Biochemist: The site on this ParE-like toxin, from a type II ParDE toxin-antitoxin system of Anaeroplasma, mixes greasy helical surface, a strand and scattered acids. How does an antibody cover the hydrocarbon without stranding polar groups?

Target: MIYSYELTDLVIKDIDDTLNYISNKLCNKKAAIDLMNNIEACINNICAFPLSYSNCNYYLIKDDSIRHAVIKNYILVFKIYDNKIIFLRFKYSKQNKIL

Starting Fv: VH: QVQLVQSGAEVKKPGSSVKVSCKASGGESDKPHFGWVRQAPGQGLEWVGSVFMLIGYANYARKFQGRVTITADKSSNIAYMELTSLRFEDTAVYYCARLRYYRISFSSDPDDDKVQVWGQGTTVTVSS VL: QSALTQPPSASGSPGQSVTISCTGTYNDGVNFNRISWYQQHAGKVPKLMIFEISNRPSGVPDRFSGSKSGNTASLTVSGLQAEDEADYYCSSQKILNFEGVFGGGTKLTVL

Co-folded model of the target and the binder:
Amino acid sequence: MIYSYELTDLVIKDIDDTLNYISNKLCNKKAAIDLMNNIEACINNICAFPLSYSNCNYYLIKDDSIRHAVIKNYILVFKIYDNKIIFLRFKYSKQNKIL
Amino acid sequence: QVQLVQSGAEVKKPGSSVKVSCKASGGESDKPHFGWVRQAPGQGLEWVGSVFMLIGYANYARKFQGRVTITADKSSNIAYMELTSLRFEDTAVYYCARLRYYRISFSSDPDDDKVQVWGQGTTVTVSS
Amino acid sequence: QSALTQPPSASGSPGQSVTISCTGTYNDGVNFNRISWYQQHAGKVPKLMIFEISNRPSGVPDRFSGSKSGNTASLTVSGLQAEDEADYYCSSQKILNFEGVFGGGTKLTVL
């Protein structure tokens, strides 16, 4: 079963800010393109196999429907509803260690 | 009030090149993606390629690989499509379109995030 | 060859329903969670009617609906009206890098 998905304004901004930083501030366009393609592949795999990803404590609330995927040094945080996946945040994993 | 305005019609000879421009103006001018689609007379829509302006990444349909270059000028918000080694079958209307089309569940933004905008089209005629 | 296959034509009488199919023939290149449908009247720019399988942009009548089953997306036009006579294209695009493809198109005739 393949889930439908939704991207929040926050996750879109997180991704765009990260790609812009790598490409334009770090002057590494190739790394930005590679990360973009890895995120694309990850989103598609999450929509096919959302339960293969670990629970996430990102929001400091125990919620079995909130999970994450690791992409290089970043995490992609998502929530599972019925037959939907909602992509919530995309963050550098070391910056978002909370409690 | 978003508009995509394309450059004017062109008549070209086989073997030459054409460069079509597309300027975004209005509330959508900071959106980072442009796509190019063509339609030959009496034929269907055909994907040419796209550019992600934020990082300068261009992506081309296999049919056009090696003959097309899609670029963008972020400062002026203009995208370009250049097609080289023109053939008679390249006679078509060439459209640019805004491509940022994510599904957003919690957005209260205006419908401009959900509305795809197309340029008016640029007719390119390849004739001897 | 297009990775998305549509019937070349479809027809119906006013008030009837017509369904146009869009079937994937290239497993590696098509994302069936991102099928869009475009309407094009002769001499006009294409208009987005459905995006991401079943969502209608603002201003599109609710008699246009989309669905998916396996590798087949469907556009259904109910309550056919004369102005629905047009060409209809399905399309698939990737999320971030915007690789895209169009189906061959379906000419809808209102009888």
């Amino acid at each position: 079963m393949i889930y439908s998905y939704e991207l929040t304004d926050l996750v879109i901004k997180d991704i765009d800010d990260t790609l812009n930083y790598i490409s334009n501030k770090l002057c590494n366009k190739k790394a930005a393109i590679d990360l973009m393609n890895n995120i694309e592949a990850c989103i598609n795999n999450i929509c096919a196999f959302p339960l293969s990803y670990s629970n996430c404590n990102y929001y400091l609330i125990k919620d079995d429907s909130i999970r994450h995927a690791v992409i290089k040094n970043y995490i992609l945080v998502f929530k599972i509803y019925d037959n939907k996946i909602i992509f919530l945040r995309f963050k550098y994993s070391k910056q978002n260690k909370i409690l | 009030q978003v508009q995509l305005v394309q450059s004017g019609a062109e008549v070209k000879k086989p073997g030459s090149s054409v460069k079509v421009s597309c300027k975004a103006s209005g509330g959508e001018s900071d959106k980072p993606h442009f796509g190019w689609v063509r339609q030959a007379p009496g034929q269907g829509l055909e994907w040419v390629g796209s550019v992600f302006m934020l990082i300068g990444y261009a992506n081309y349909a296999r049919k056009f690989q090696g003959r097309v270059t899609i670029t963008a000028d972020k400062s002026s918000n203009i995208a370009y499509m250049e097609l080289t080694s023109l053939r008679f079958e390249d006679t078509a209307v060439y459209y640019c379109a805004r491509l940022r089309y994510y599904r957003i569940s919690f957005s209260s933004d205006p419908d401009d995030d959900k509305v795809q905008v197309w340029g008016q089209g640029t007719t390119v005629t390849v004739s001897s | 060859q297009s990775a998305l296959t549509q019937p070349p034509s479809a027809s119906g009488s006013p008030g009837q329903s017509v369904t146009i199919s869009c079937t994937g023939t290239y497993n590696d290149g098509v994302n069936f969670n991102r099928i869009s449908w475009y309407q094009q009247h002769a001499g006009k720019v294409p208009k987005l009617m459905i995006f991401e399988i079943s969502n209608r942009p603002s201003g599109v009548p609710d008699r246009f609906s989309g669905s998916k089953s396996g590798n087949t997306a469907s556009l259904t036009v109910s309550g056919l009206q004369a102005e629905d006579e047009a060409d209809y294209y399905c399309s698939s695009q990737k999320i971030l890098n915007f690789e895209g493809v169009f189906g061959g198109g379906t000419k809808l005739t209102v009888l």

Structural biologist: Every structure here, and every gain, loss or tie, is a computational estimate. Numbering runs sequentially along each chain. Antibody residues are marked heavy or light, and the rest are the target's. Initially, CDR-H2 lies against helical L19, I33 and M36, CDR-H3 follows the strand at E6 and L7, and the light chain reaches Y5 and E40.

Biochemist: What does heavy G56D do in CDR-H2?

Structural biologist: It ranks higher and becomes the parent sequence. The glycine only grazes K29, whereas the aspartate hydrogen-bonds to it through its backbone. An acid probably also suits the lysine's positive charge.

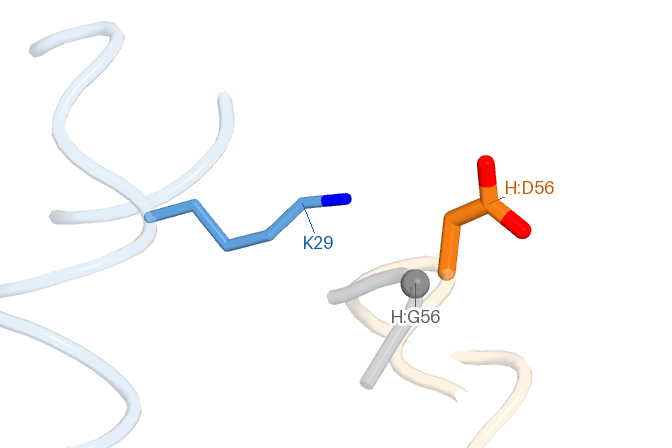
Heavy G56D beside K29, with the old side chain gray, the new one orange and target residues blue. Here and below, any dashes link polar atoms that lie close in one sampled model; the discussion ignores those that don't recur across predictions.

Biochemist: And heavy I55Y next door?

Structural biologist: This candidate is less likely to bind, by the model. Isoleucine rests against L19 and S23. Tyrosine keeps L19 and hydrogen-bonds to D16, but leaves S23. A compact hydrophobe seems to fit this helix better, so isoleucine stays.

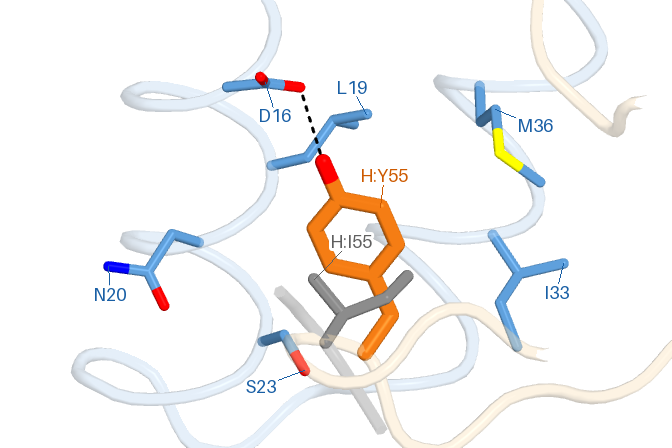
Heavy I55Y amid D16, L19, N20, S23, I33 and M36.

Biochemist: Suppose heavy Y102W and S105Y in CDR-H3 come with light K94Y and L96R in CDR-L3?

Structural biologist: The candidate ranks far lower. In the parent sequence, heavy Y102 and S105 hold the strand, light K94 leans on E40, and light L96 covers M36 and I39. The variant has no reliable pose. Extra bulk or a charge against hydrocarbon could be responsible, but the edits can't be separated.

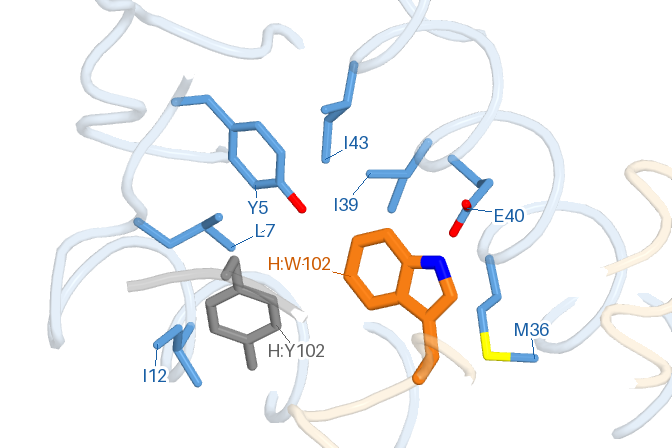
Heavy Y102W, overlaid on the earlier pose, with Y5, L7, I12, M36, I39, E40 and I43.

Biochemist: How about heavy I104S and F106D, plus light N31Y and N97S?

Structural biologist: By the model, that is more likely to bind, and all four carry forward. Heavy 104 leaves I12, hydrogen-bonds to E6 and pairs backbones with L7, while heavy R103 loses its L7 pairing. Heavy 106 gives up T8 and I86, and heavy Y101 gains I12. In CDR-L1, light 31 trades a hydrogen bond to N44 for packing, and light 97 leaves M36 for a backbone bond to E40. CDR-H3 appears to reseat along the strand, though no single edit can take the credit.

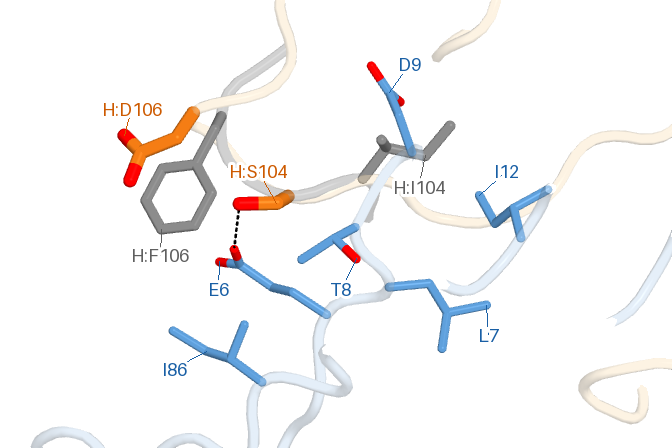
Heavy I104S and F106D with E6, L7, T8, D9, I12 and I86.

Biochemist: What about an acid in CDR-H2, heavy I55D?

Structural biologist: It ranks much lower. The isoleucine's packing on L19 and S23 gives way to a complex the model can't place with confidence. Desolvating a carboxylate against leucine is probably costly. Taken with the tyrosine result, this suggests a preference for aliphatic shape.

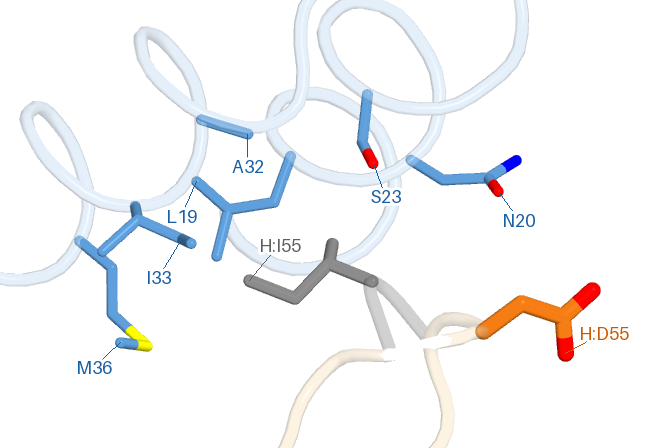
Heavy I55D, overlaid on the earlier pose, among L19, N20, S23, A32, I33 and M36.

Biochemist: And an acid in CDR-L1, light V30E?

Structural biologist: That one ranks higher and joins the parent sequence. Neither valine nor glutamate touches the target steadily. Elsewhere, light Y31 gains I2, and packing on E6 passes from heavy Y102 to heavy S104. The contacts offer no direct explanation.

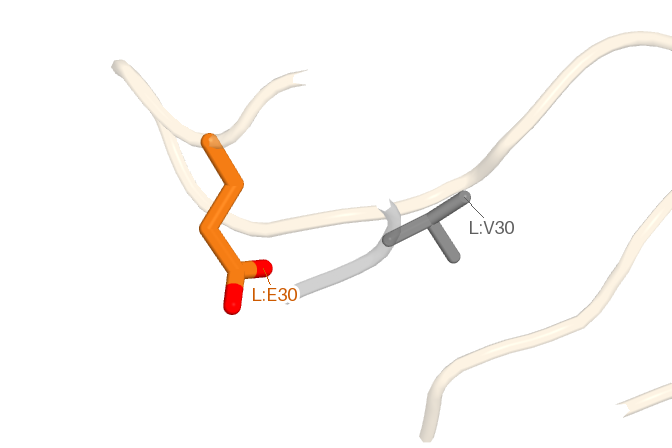
Light V30E, with the old binder overlaid on the new pose and no target residue close enough to draw.

Biochemist: What happens with light I95V and S97A in CDR-L3?

Structural biologist: The model makes binding far less likely. Valine retains the isoleucine's contacts with Y5, I43 and E40 and adds L7, but alanine loses the serine's backbone bond to E40. The pose moves, and heavy Y101 leaves L7, I12 and D16. Either trimmed side chain might unsettle the loop.

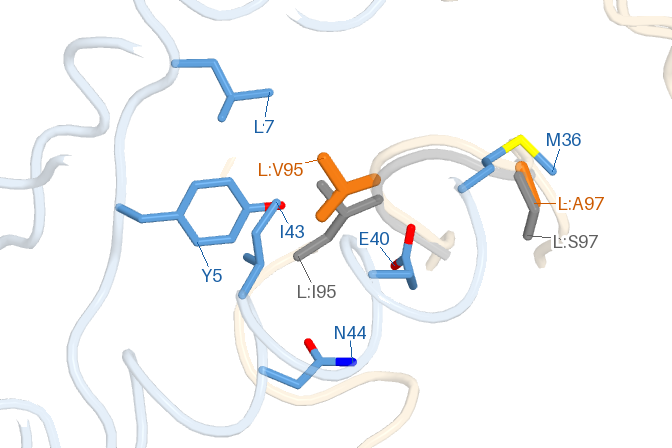
Light I95V and S97A with Y5, L7, M36, E40, I43 and N44.

Biochemist: How does light N55R fare in CDR-L2?

Structural biologist: It ranks lower. The asparagine has no stable contact, and arginine forms a salt bridge with E6. However, heavy Y101 loses its hydrogen bond to D16 and light Y31 loses I2. The new ion pair may not repay those losses.

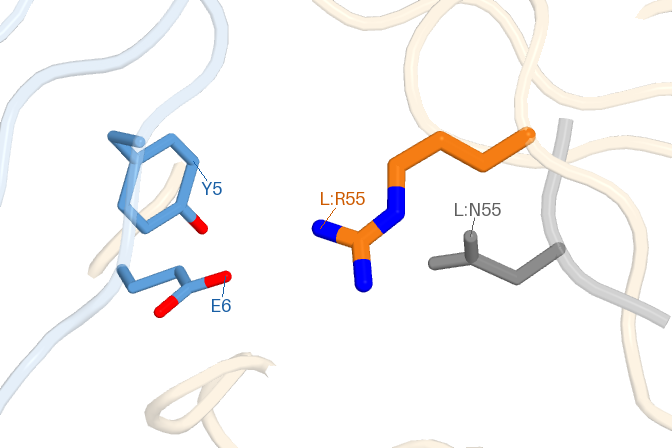
Light N55R near Y5 and E6.

Biochemist: And arginine in CDR-H3, heavy Y101R?

Structural biologist: Binding becomes less likely, by the model. Tyrosine lies on L7 and I12 while hydrogen-bonding to D16. Arginine keeps I12 and forms a salt bridge with D16, but drops L7, and heavy Y102 loses its backbone pairing with L7. The ring may brace the loop against the strand.

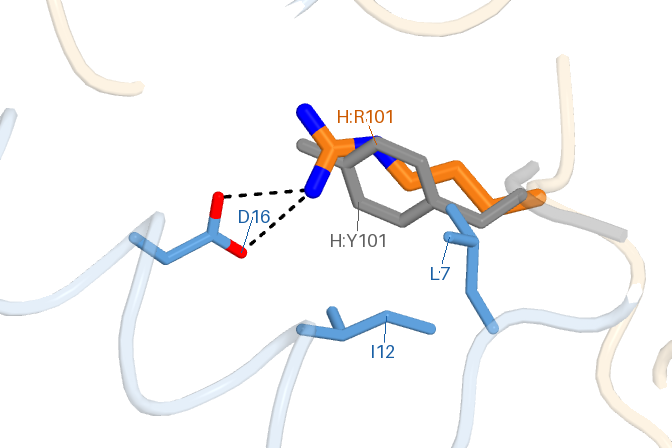
Heavy Y101R with L7, I12 and D16.

Biochemist: What does light L96H do in CDR-L3?

Structural biologist: It ranks far below the parent sequence. Leucine covers M36, I39 and E40 and bonds to E40 through its backbone. Histidine keeps only M36, and the binder shifts. A flat, polar ring is probably a poor match for this greasy stretch of helix.

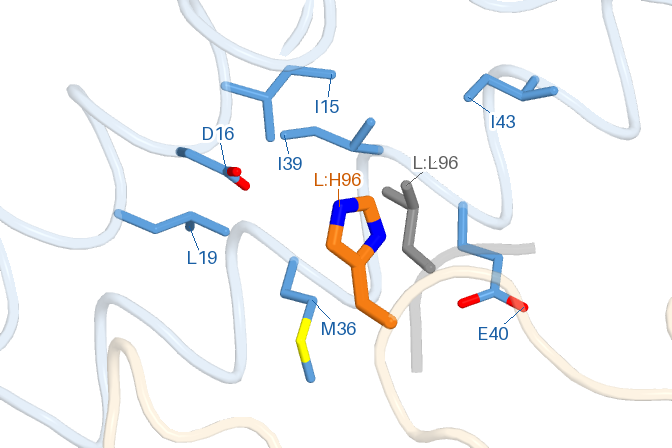
Light L96H with I15, D16, L19, M36, I39, E40 and I43.

Biochemist: And heavy Y101P?

Structural biologist: This candidate ranks lower. Proline keeps none of the tyrosine's hold on L7, I12 and D16. Heavy Y102 again loses its strand pairing, and heavy R103 loses a salt bridge with D9. That fits the idea that the tyrosine supports its neighbours.

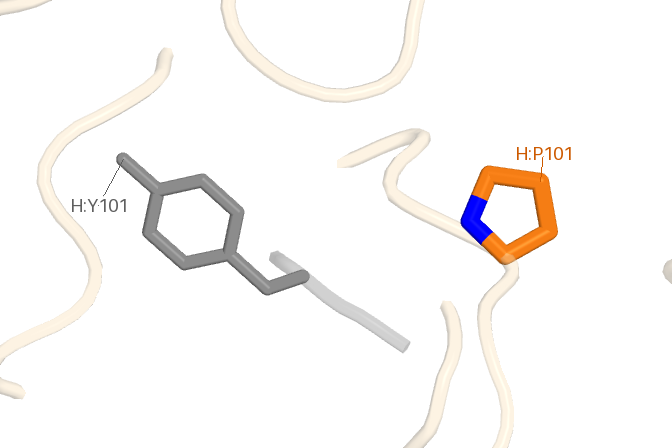
Heavy Y101P, with the old binder overlaid on the new pose and no target residue close enough to draw.

Biochemist: What about light G29V with N33L in CDR-L1?

Structural biologist: The pair is more likely to bind, by the model, and both are kept. Glycine has no steady partner, and asparagine only brushes N44. Now valine meets I2 and N44, while leucine nestles against Y5, N44 and C47. Light E52 gains a hydrogen bond to Y5, though light Y31 releases I2. Covering more surface plausibly helps, but each edit's share is unknown.

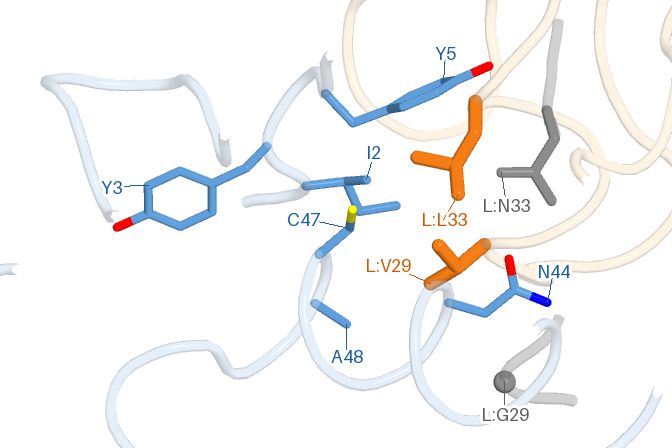
Light N33L and G29V with I2, Y3, Y5, N44, C47 and A48.

Biochemist: And the adjacent light R34N?

Structural biologist: It ranks lower than the new parent sequence. Arginine both lies against Y5 and hydrogen-bonds to it, while asparagine scarcely reaches it. Heavy Y102 also loses Y5, and heavy Y101 loses I12 and its bond to D16. Length seems to matter here.

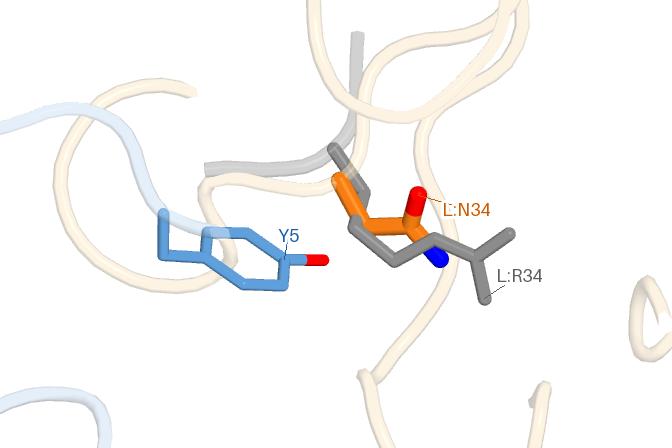
Light R34N beside Y5.

Biochemist: Suppose heavy Y101R is paired with light K94T?

Structural biologist: The model rates that less likely to bind. Arginine again forms a salt bridge with D16, this time keeping L7 but losing I12, and heavy Y102's backbone pairing goes. In CDR-L3, threonine hardly reaches E40, where lysine packs. The heavy edit also ranks lower alone, so the threonine's effect is unclear.

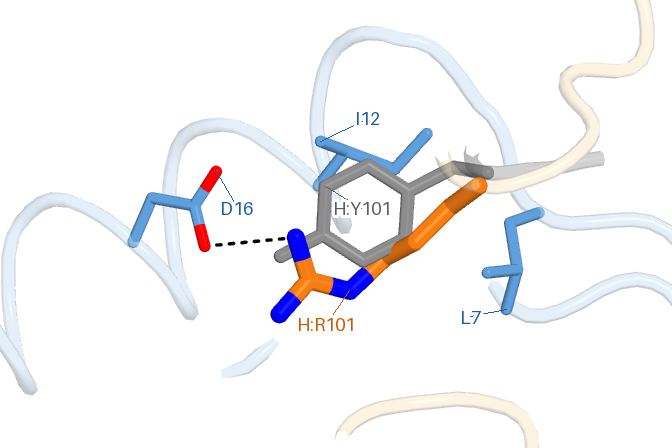
Heavy Y101R with L7, I12 and D16.

Biochemist: What comes of heavy Y57R in CDR-H2?

Structural biologist: It ranks much lower. Tyrosine spans I33 and M36, but arginine holds only I33, and CDR-H3 loses contacts with Y5, L7 and D9. A charged, flexible chain probably covers this hydrophobic patch less well than a ring.

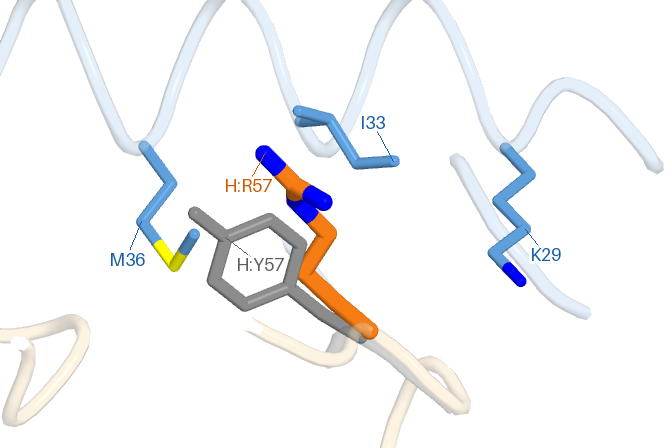
Heavy Y57R with K29, I33 and M36.

Biochemist: And heavy F52T and Y101L, together with light L96E and S97I?

Structural biologist: They are far less likely to bind, by the model, and no dependable pose emerges. The edits replace CDR-H2's phenylalanine on M36, the tyrosine on L7, I12 and D16, the leucine on M36 and I39, and the serine bonded to E40. Glutamate beside E40 could be repelled, but blame can't be assigned.

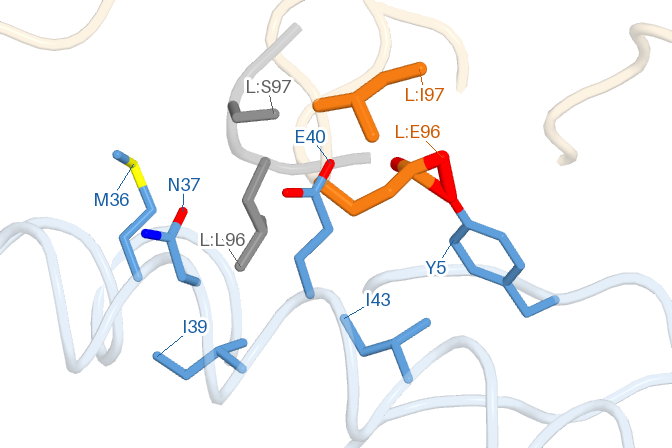
Light L96E and S97I with Y5, M36, N37, I39, E40 and I43.

Biochemist: How does light F98G do in CDR-L3?

Structural biologist: It ranks lower. Neither residue has a lasting target contact, yet CDR-H3 rearranges, with heavy Y101 losing I12 and its bond to D16. The phenylalanine may support the loops from within, though the contacts don't establish that.

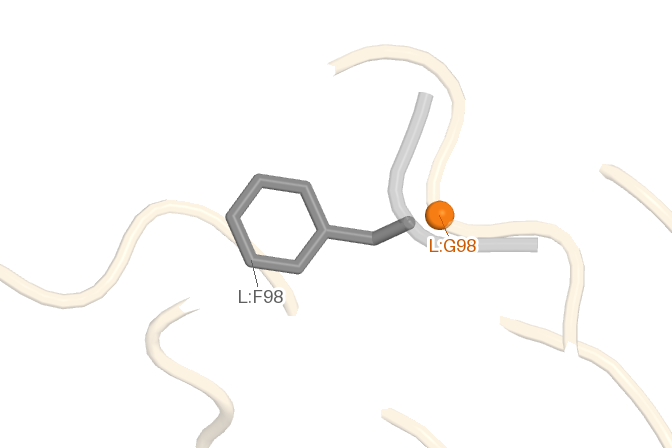
Light F98G, with no target residue close enough to draw.

Biochemist: Which design comes out best?

Structural biologist: The one carrying heavy G56D, I104S and F106D with light G29V, V30E, N31Y, N33L and N97S. It ranks far higher than the start, and its interface is confidently predicted.

Final Fv: VH: QVQLVQSGAEVKKPGSSVKVSCKASGGESDKPHFGWVRQAPGQGLEWVGSVFMLIDYANYARKFQGRVTITADKSSNIAYMELTSLRFEDTAVYYCARLRYYRSSDSSDPDDDKVQVWGQGTTVTVSS VL: QSALTQPPSASGSPGQSVTISCTGTYNDVEYFLRISWYQQHAGKVPKLMIFEISNRPSGVPDRFSGSKSGNTASLTVSGLQAEDEADYYCSSQKILSFEGVFGGGTKLTVL

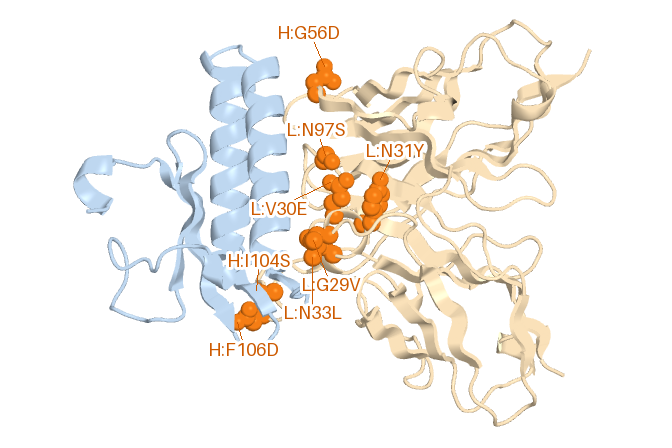
The whole final complex, with the target pale blue, the binder pale orange and side chains that differ from the start as orange spheres.

Biochemist: So what does this target want from a binder?

Structural biologist: The predictions favor hydrophobic cover on the helices: aliphatic heavy I55 on L19, aromatic heavy Y57 on I33 and M36, and light L96 on M36 and I39. Heavy F52 and light I95 add packing, and light V29 and L33, assessed only together, extend it toward I2 and C47.

They also favor well-placed polar partners. Heavy Y101 offers a ring to L7 and I12 and a hydroxyl to D16, while heavy Y102 and S104 pair with the L7 backbone. Heavy D56 complements K29, heavy R103 meets D9, the long light R34 holds Y5, and the CDR-L3 backbone and light S97 bond to E40.

By the model, avoid charged or polar replacements on the greasy patches, and keep light F98 despite its lack of steady contact. Be wary of gaining a salt bridge to E6 or D16 at the expense of existing packing and hydrogen bonds.